Designing a nanobody against a Flavobacterium DUF5071 protein

The site on this DUF5071 domain-containing protein from Flavobacterium poses a mixed chemical problem. Its helices and loops set nonpolar leucine, isoleucine and proline side chains among lysines and acidic residues, so a binder has to cover oily surface while accommodating the charges beside it.

Target sequence: MNNEDLIPRDKEDLDFIERLKNKSIIEIKEIIPRLLVWLQDGNWPQATPIMKYFQPHVNEIDSELVEILKGNDPSWKYHIINGLLKNSPAKLNENLIAVLRELAQNPSIADQEEEINLLSEEVLNDLE

Starting nanobody (VHH) sequence: EVQLVESGGGLVQAGGSLRLSCVASGITISDDIMAWYRQPPGNERDWVATIVGDYTAYADSVKGRFTVSRDNAKNTLYLQMNSLEPEDTATYYCWDFDNDIWGQGTLVTVSS

Residues are numbered sequentially along each chain, not by an antibody scheme. All structures here are computed, as is every verdict on whether a change helps binding, harms it or leaves it alone. Each mutant is built on the running best and compared with it, beginning with the starting nanobody.

1. Q: What is the effect of tyrosine in place of Thr50, in the binder's CDR2? A: The modelled interaction gets much weaker. Thr50 rests against the target's Leu14, whereas the mutant has no reliable bound structure. The much larger ring may be hard to accommodate among its present neighbours.

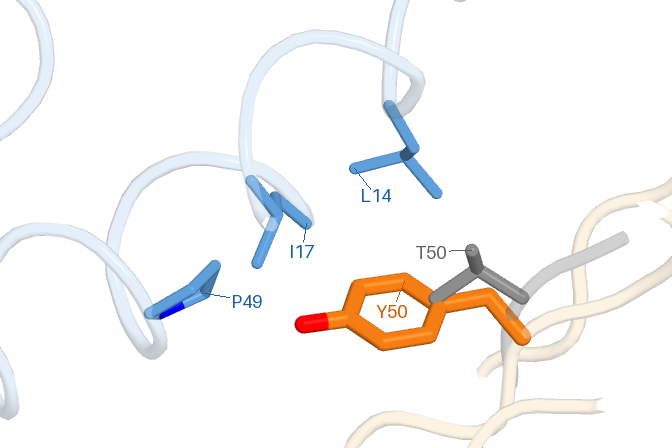
Tyrosine in place of Thr50 near target Leu14, Ile17 and Pro49, with the old side chain gray, the new one orange and target residues blue. Each close-up shows one of several predicted models, with close polar atoms joined by dashes; the description keeps to bonds found in a majority of the models.

2. Q: How does the binder fare with glutamine in place of Asp100, in CDR3? A: The predicted effect is strongly negative. Asp100 lies against the target's Lys21, and the mutant cannot be placed on the target with confidence. Glutamine both removes a charge and lengthens the side chain, and this mutant cannot separate the two effects.

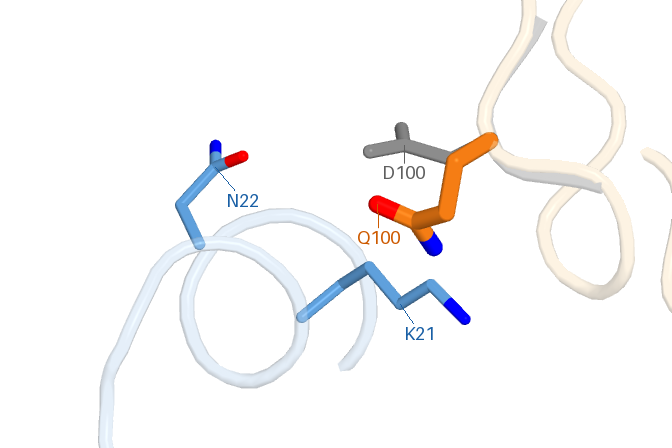
Glutamine in place of Asp100, overlaid on the earlier pose, with target Lys21 and Asn22.

3. Q: What follows from tyrosine in place of Ile33, in CDR1? A: This mutation is predicted to weaken binding greatly. Isoleucine offers a compact, nonpolar surface to the target's Thr48 and Pro49. With tyrosine no dependable complex emerges, perhaps because a broad, rigid ring fits poorly against that helix.

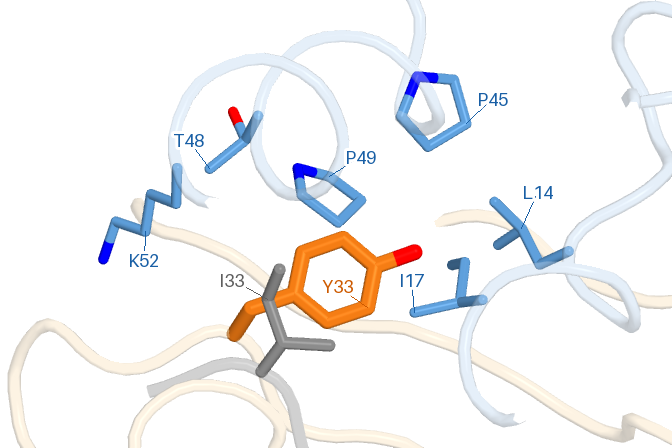
Tyrosine in place of Ile33, with target residues including Thr48, Pro49 and Lys52.

4. Q: What does tryptophan in place of Asp98 do in CDR3? A: It is predicted to be highly deleterious. Asp98 lies against the target's Lys52 and forms a salt bridge with it, while the mutant's binding geometry is uncertain. Either the lost charge or the bulky indole could be responsible.

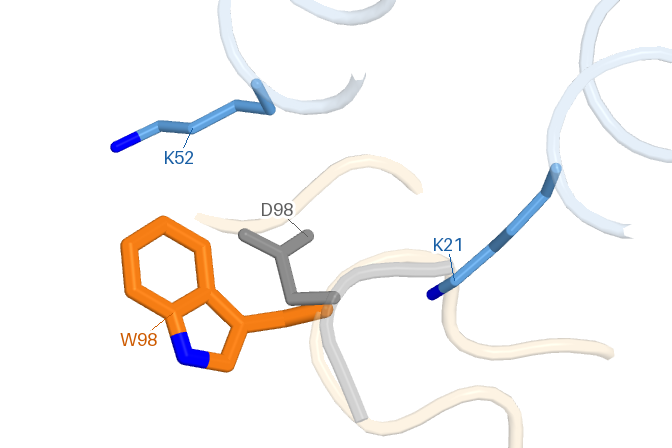
Tryptophan in place of Asp98, with target Lys21 and Lys52.

5. Q: And serine in place of Asp98? A: This mutation is predicted to be roughly neutral, and the running best stays unchanged. Serine only grazes the target's Lys21. The salt bridge to target Lys52 disappears, as does the backbone hydrogen bond between binder Asp31 and that lysine. The bridge therefore seems dispensable, which points to bulk as tryptophan's likelier problem.

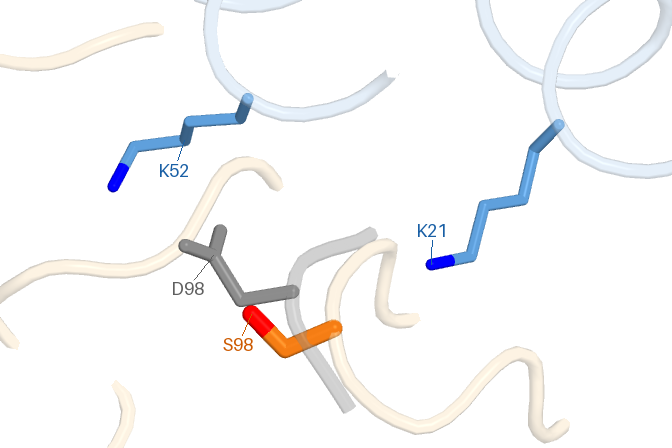
Serine in place of Asp98, with target Lys21 and Lys52.

6. Q: What comes of combining asparagine in place of Thr50, tyrosine in place of Phe97 and proline in place of Asp98? A: The modelled interaction weakens sharply. In the running best, Thr50 meets the target's Leu14, Asp98 pairs with its Lys52, and CDR3's Phe97 sits among its Ile17, Lys21, Pro49, Lys52 and Tyr53. The mutant yields no trustworthy structure. Proline could distort the loop, but no single mutation can be blamed.

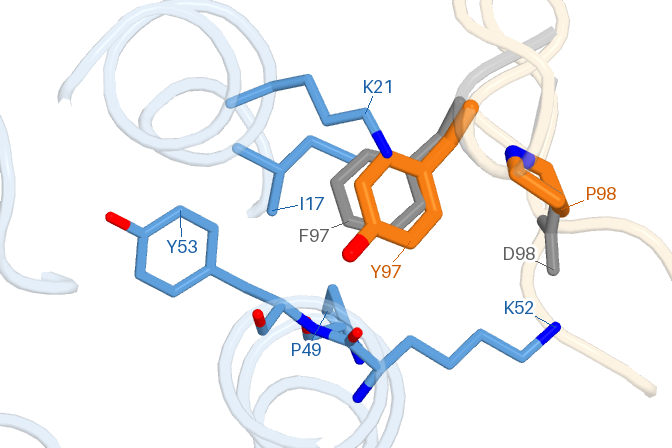
Tyrosine in place of Phe97 and proline in place of Asp98, overlaid on the earlier pose, with target Ile17, Lys21, Pro49, Lys52 and Tyr53.

7. Q: What happens with aspartate in place of Phe97? A: Predicted binding falls steeply, and no clear docking arrangement remains. The target's Lys21 and Lys52 might seem to invite an acid, but lysine also has a long hydrocarbon stem. Together with target Ile17 and Pro49, those stems probably make a surface better suited to a ring than to a short carboxylate.

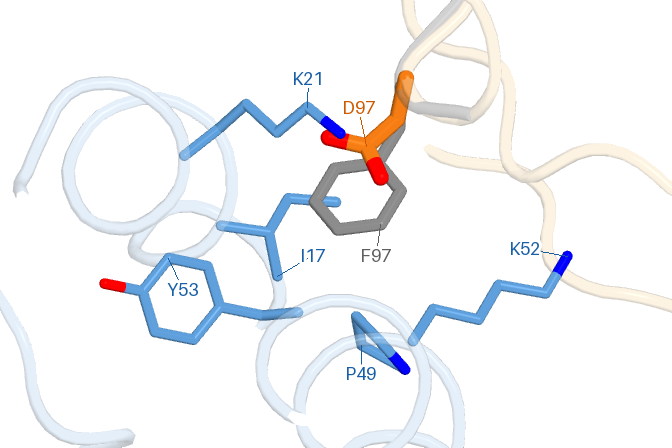
Aspartate in place of Phe97, overlaid on the earlier pose, with target Ile17, Lys21, Pro49, Lys52 and Tyr53.

8. Q: How does phenylalanine in place of Tyr55, in CDR2, affect the design? A: The predicted effect is negative and large. Tyr55 covers the target's Leu14 and Pro45 and hydrogen-bonds to the backbone of its Lys11. The mutant differs only by the missing hydroxyl, yet its position on the target is unresolved. A wholly nonpolar ring may suit this spot poorly.

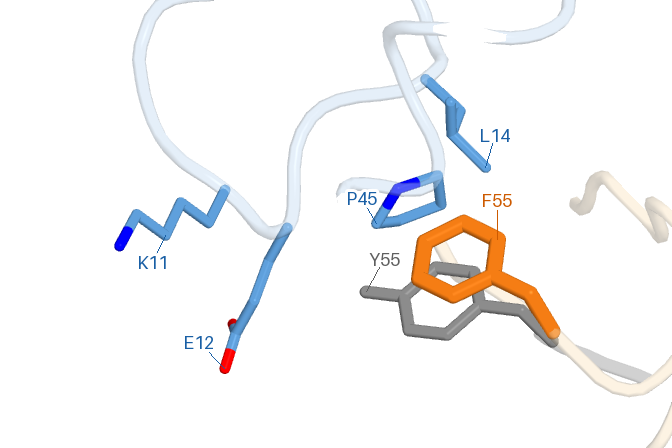
Phenylalanine in place of Tyr55, overlaid on the earlier pose, with target Lys11, Glu12, Leu14 and Pro45.

9. Q: What about histidine in place of Tyr55? A: The modelled interaction gets stronger, and this mutant becomes the running best. His55 keeps the contact with the target's Pro45 but gives up both its Leu14 and the hydrogen bond to its Lys11, so that bond is not essential. A smaller ring that retains some polarity may fit better, though the contacts alone do not explain the gain.

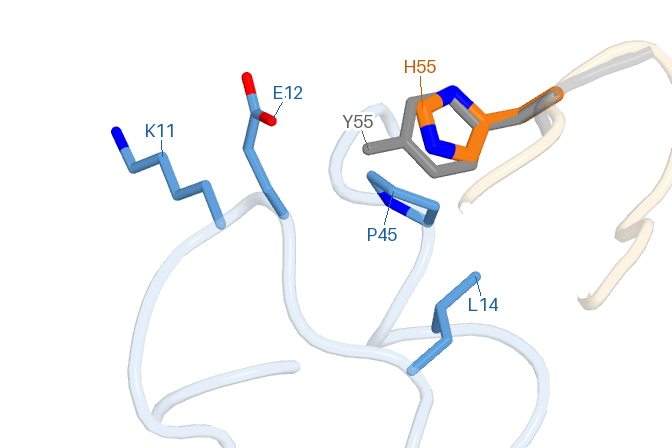
Histidine in place of Tyr55, with target Lys11, Glu12, Leu14 and Pro45.

10. Q: What results from leucine in place of Asp31, arginine in place of Asp32 and isoleucine in place of Thr50? A: The set is predicted to be strongly deleterious. Beforehand, Asp31 makes a backbone hydrogen bond to the target's Lys52, Asp32 brushes the same lysine, and Thr50 touches target Leu14. Afterwards there is no credible complex to inspect. Removing two CDR1 acids and adding a positive charge near a lysine may be unfavourable, but the mutations are not tested separately.

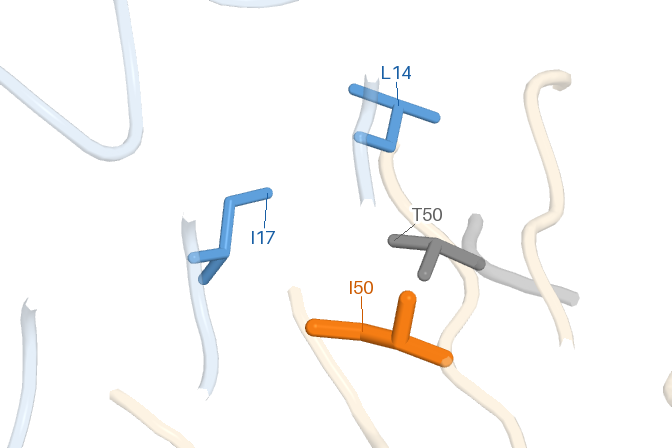
Isoleucine in place of Thr50, with target Leu14 and Ile17.

11. Q: How does the binder respond to isoleucine in place of Thr56 together with tyrosine in place of Phe97? A: The pair is predicted to strengthen binding, and both mutations join His55 in the running best. Position 56, in CDR2, has no lasting target contact before or after. Tyr97 keeps phenylalanine's contacts with target Ile17, Lys21, Pro49 and Lys52, including the backbone hydrogen bond to Lys21, and adds hydrogen bonds to the backbones of target Pro49 and Tyr53. Elsewhere, binder Val52 gains contact with target Leu14, and binder Asp31 loses its bond to target Lys52. The added hydroxyl is a plausible source of the gain, although Ile56 may contribute indirectly.

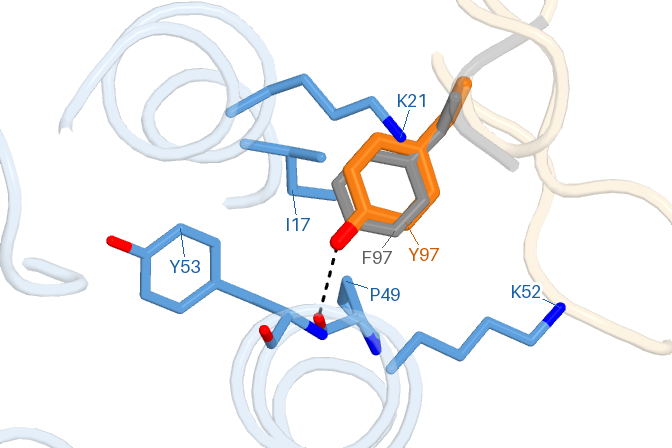
Tyrosine in place of Phe97, with target Ile17, Lys21, Pro49, Lys52 and Tyr53.

12. Q: What is the outcome of tyrosine in place of Thr50, isoleucine in place of Val52 and asparagine in place of Asp100? A: The predicted effect is positive, and all three carry forward into the running best. Tyr50 reaches the target's Ile17 as well as its Leu14. Ile52, in CDR2, trades target Leu14 for Pro45 while keeping Thr48, and Asn100 stays against target Lys21. Binder Asp31 regains its bond to target Lys52, and framework Trp47 gains a hydrogen bond to target Asp15. On the other side, binder Asp46 comes close to that like-charged Asp15, binder Ala57 leaves target Leu14, and Tyr97 loses its bond to target Tyr53. Fuller coverage of nonpolar surface may explain the gain, but credit belongs to the set. Tyr50 alone is deleterious in mutant 1, so its effect apparently depends on the rest of the binder.

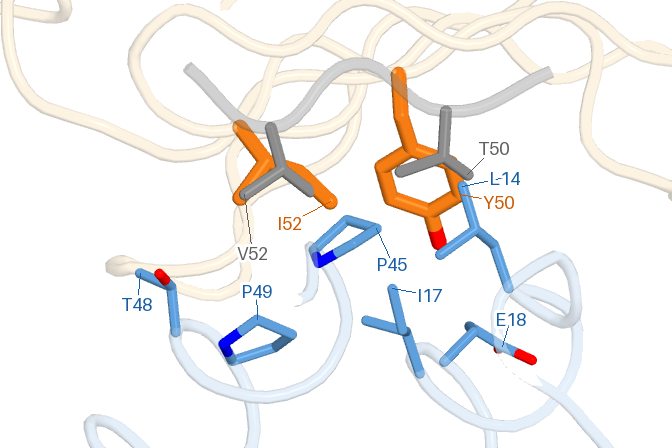
Isoleucine in place of Val52 and tyrosine in place of Thr50, with target residues including Leu14, Ile17, Pro45 and Thr48.

13. Q: What do serine in place of Asp32, proline in place of Ile33 and leucine in place of Ile52 do together? A: They are predicted to weaken binding substantially. Ser32 loses aspartate's glancing contact with the target's Lys52. Pro33 keeps that lysine but lets go of target Thr48 and Pro49, while Leu52 leaves Thr48 and lies against target Leu14, Ile17 and Pro45. Binder Trp47 also stops packing against target Asp15. New hydrogen bonds, from binder Asp98 to target Lys21 through the backbone and from binder Asn100 to target Asn22, do not compensate. Both mutated isoleucines had covered target Thr48, so loosening the grip on that helix is a plausible cause.

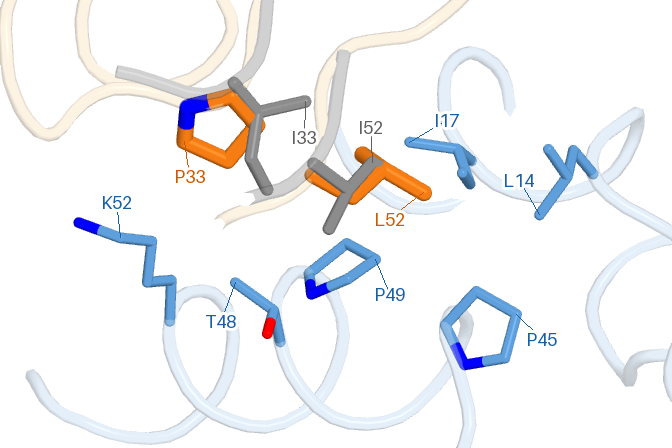
Leucine in place of Ile52 and proline in place of Ile33, with target residues including Pro45, Thr48, Pro49 and Lys52.

14. Q: What follows from phenylalanine in place of Ile33 plus isoleucine in place of Tyr97? A: The modelled interaction gets far weaker, with no well-defined complex. Ile33 covers the target's Thr48, Pro49 and Lys52, while Tyr97 lies against its Ile17, Lys21 and Pro49. A ring at 33 echoes mutant 3, but the simultaneous loss of the ring at 97 leaves the cause open.

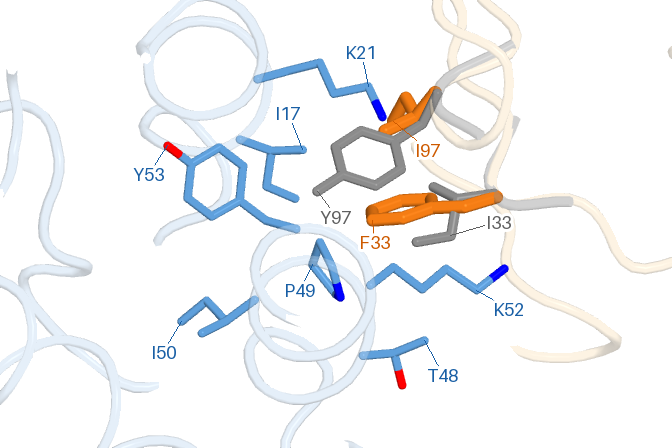
Isoleucine in place of Tyr97 and phenylalanine in place of Ile33, overlaid on the earlier pose, with target residues including Ile17, Lys21, Thr48 and Pro49.

15. Q: How does the design fare with serine in place of Asp31 and lysine in place of Tyr97? A: The predicted effect is heavily negative, and the mutant's placement is unreliable. Asp31 bonds to the target's Lys52 through the backbone, which serine could in principle also do. Lys97 is the likelier liability, since it removes the ring and brings a positive charge near target Lys21, though this pair does not isolate it.

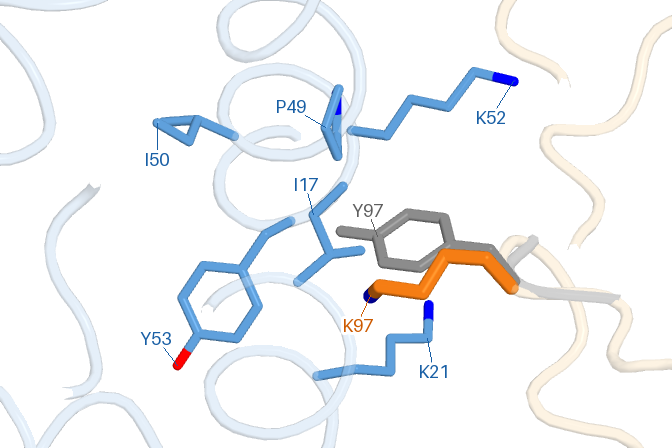
Lysine in place of Tyr97, overlaid on the earlier pose, with target residues including Ile17, Lys21, Pro49 and Lys52.

16. Q: What does serine in place of Tyr97 do? A: It is predicted to be severely deleterious, leaving no convincing bound structure. Serine has a hydroxyl, but is probably too short to reproduce tyrosine's hydrogen bond to the backbone of target Pro49 or to cover target Ile17 and Lys21.

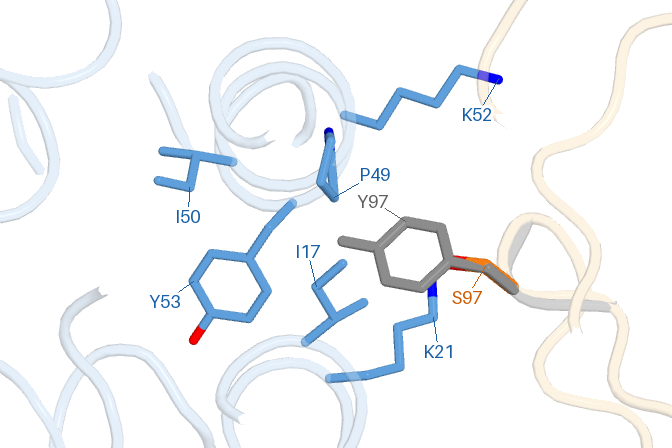
Serine in place of Tyr97, overlaid on the earlier pose, with target residues including Ile17, Lys21 and Pro49.

17. Q: And isoleucine in place of Tyr97, on its own? A: Predicted binding drops markedly, and the complex is again poorly defined. Hydrophobicity alone seems insufficient: a short, branched chain probably cannot span target Ile17, Lys21 and Pro49 as a flat ring does. This mutation could account for mutant 14 without any harm from Phe33.

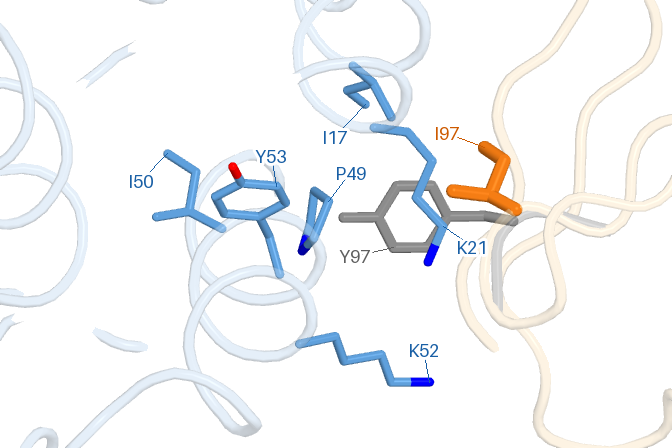
Isoleucine in place of Tyr97, overlaid on the earlier pose, with target residues including Ile17, Lys21 and Pro49.

18. Q: What comes of valine in place of Ile52, phenylalanine in place of Trp95 and glycine in place of Tyr97? A: The modelled interaction becomes much weaker, and no binding mode can be assigned with confidence. All three shrink side chains that meet the target: Ile52 at its Pro45 and Thr48, CDR3's Trp95 at its Ile17, Glu18 and Lys21, and Tyr97 at its Ile17, Lys21 and Pro49. Given the other results at 97, glycine may be enough to explain the loss, so little can be concluded about Phe95 or Val52.

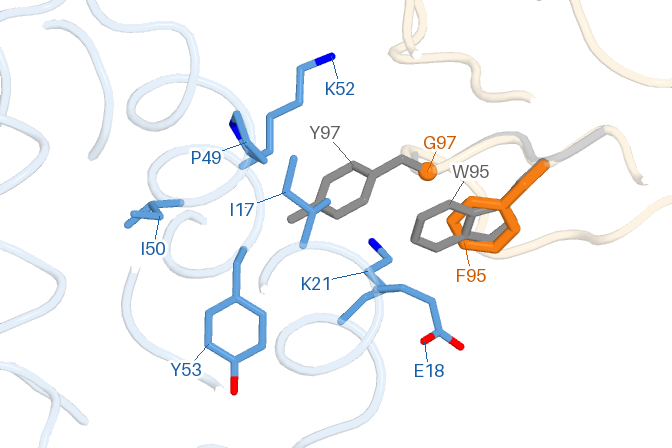
Glycine in place of Tyr97 and phenylalanine in place of Trp95, overlaid on the earlier pose, with target residues including Ile17, Glu18, Lys21 and Pro49.

The overall best is mutant 12, which differs from the start by Tyr50, Ile52, His55, Ile56, Tyr97 and Asn100. Its interface is modelled with confidence, and it is predicted to bind far more strongly than the starting nanobody.

Final sequence: EVQLVESGGGLVQAGGSLRLSCVASGITISDDIMAWYRQPPGNERDWVAYIIGDHIAYADSVKGRFTVSRDNAKNTLYLQMNSLEPEDTATYYCWDYDNNIWGQGTLVTVSS

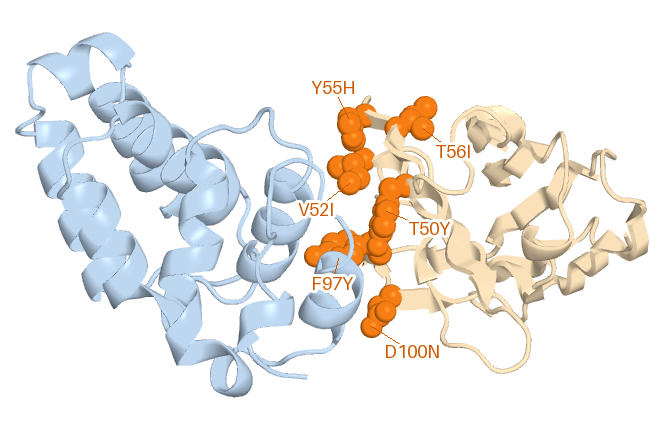
The whole final complex, with the target pale blue, the binder pale orange and the side chains that differ from the start as orange spheres.

For this target, the predictions favor an aromatic ring at binder position 97, laid against target Ile17, Lys21 and Pro49. Tyrosine, which also hydrogen-bonds to the target backbone, occupies it in the best design, with Trp95 alongside. They favor compact, branched nonpolar side chains at binder positions 33 and 52, covering target Pro45, Thr48 and Pro49, and histidine at 55 beside target Pro45. Binder Tyr50 covers target Leu14 and Ile17, but is favored only in the company of other mutations.

The framework completes the modelled interface. Binder Trp47 meets target Leu14 and Asp15, while binder Tyr37 and Trp102 lie against target Glu18, which forms a salt bridge with binder Arg45. Near the target's lysines, acids appear optional: position 98 tolerates serine, and the best design has asparagine at 100. The predictions argue against small, charged or aliphatic residues at 97, and against tyrosine at 33, phenylalanine at 55, tryptophan at 98 and glutamine at 100.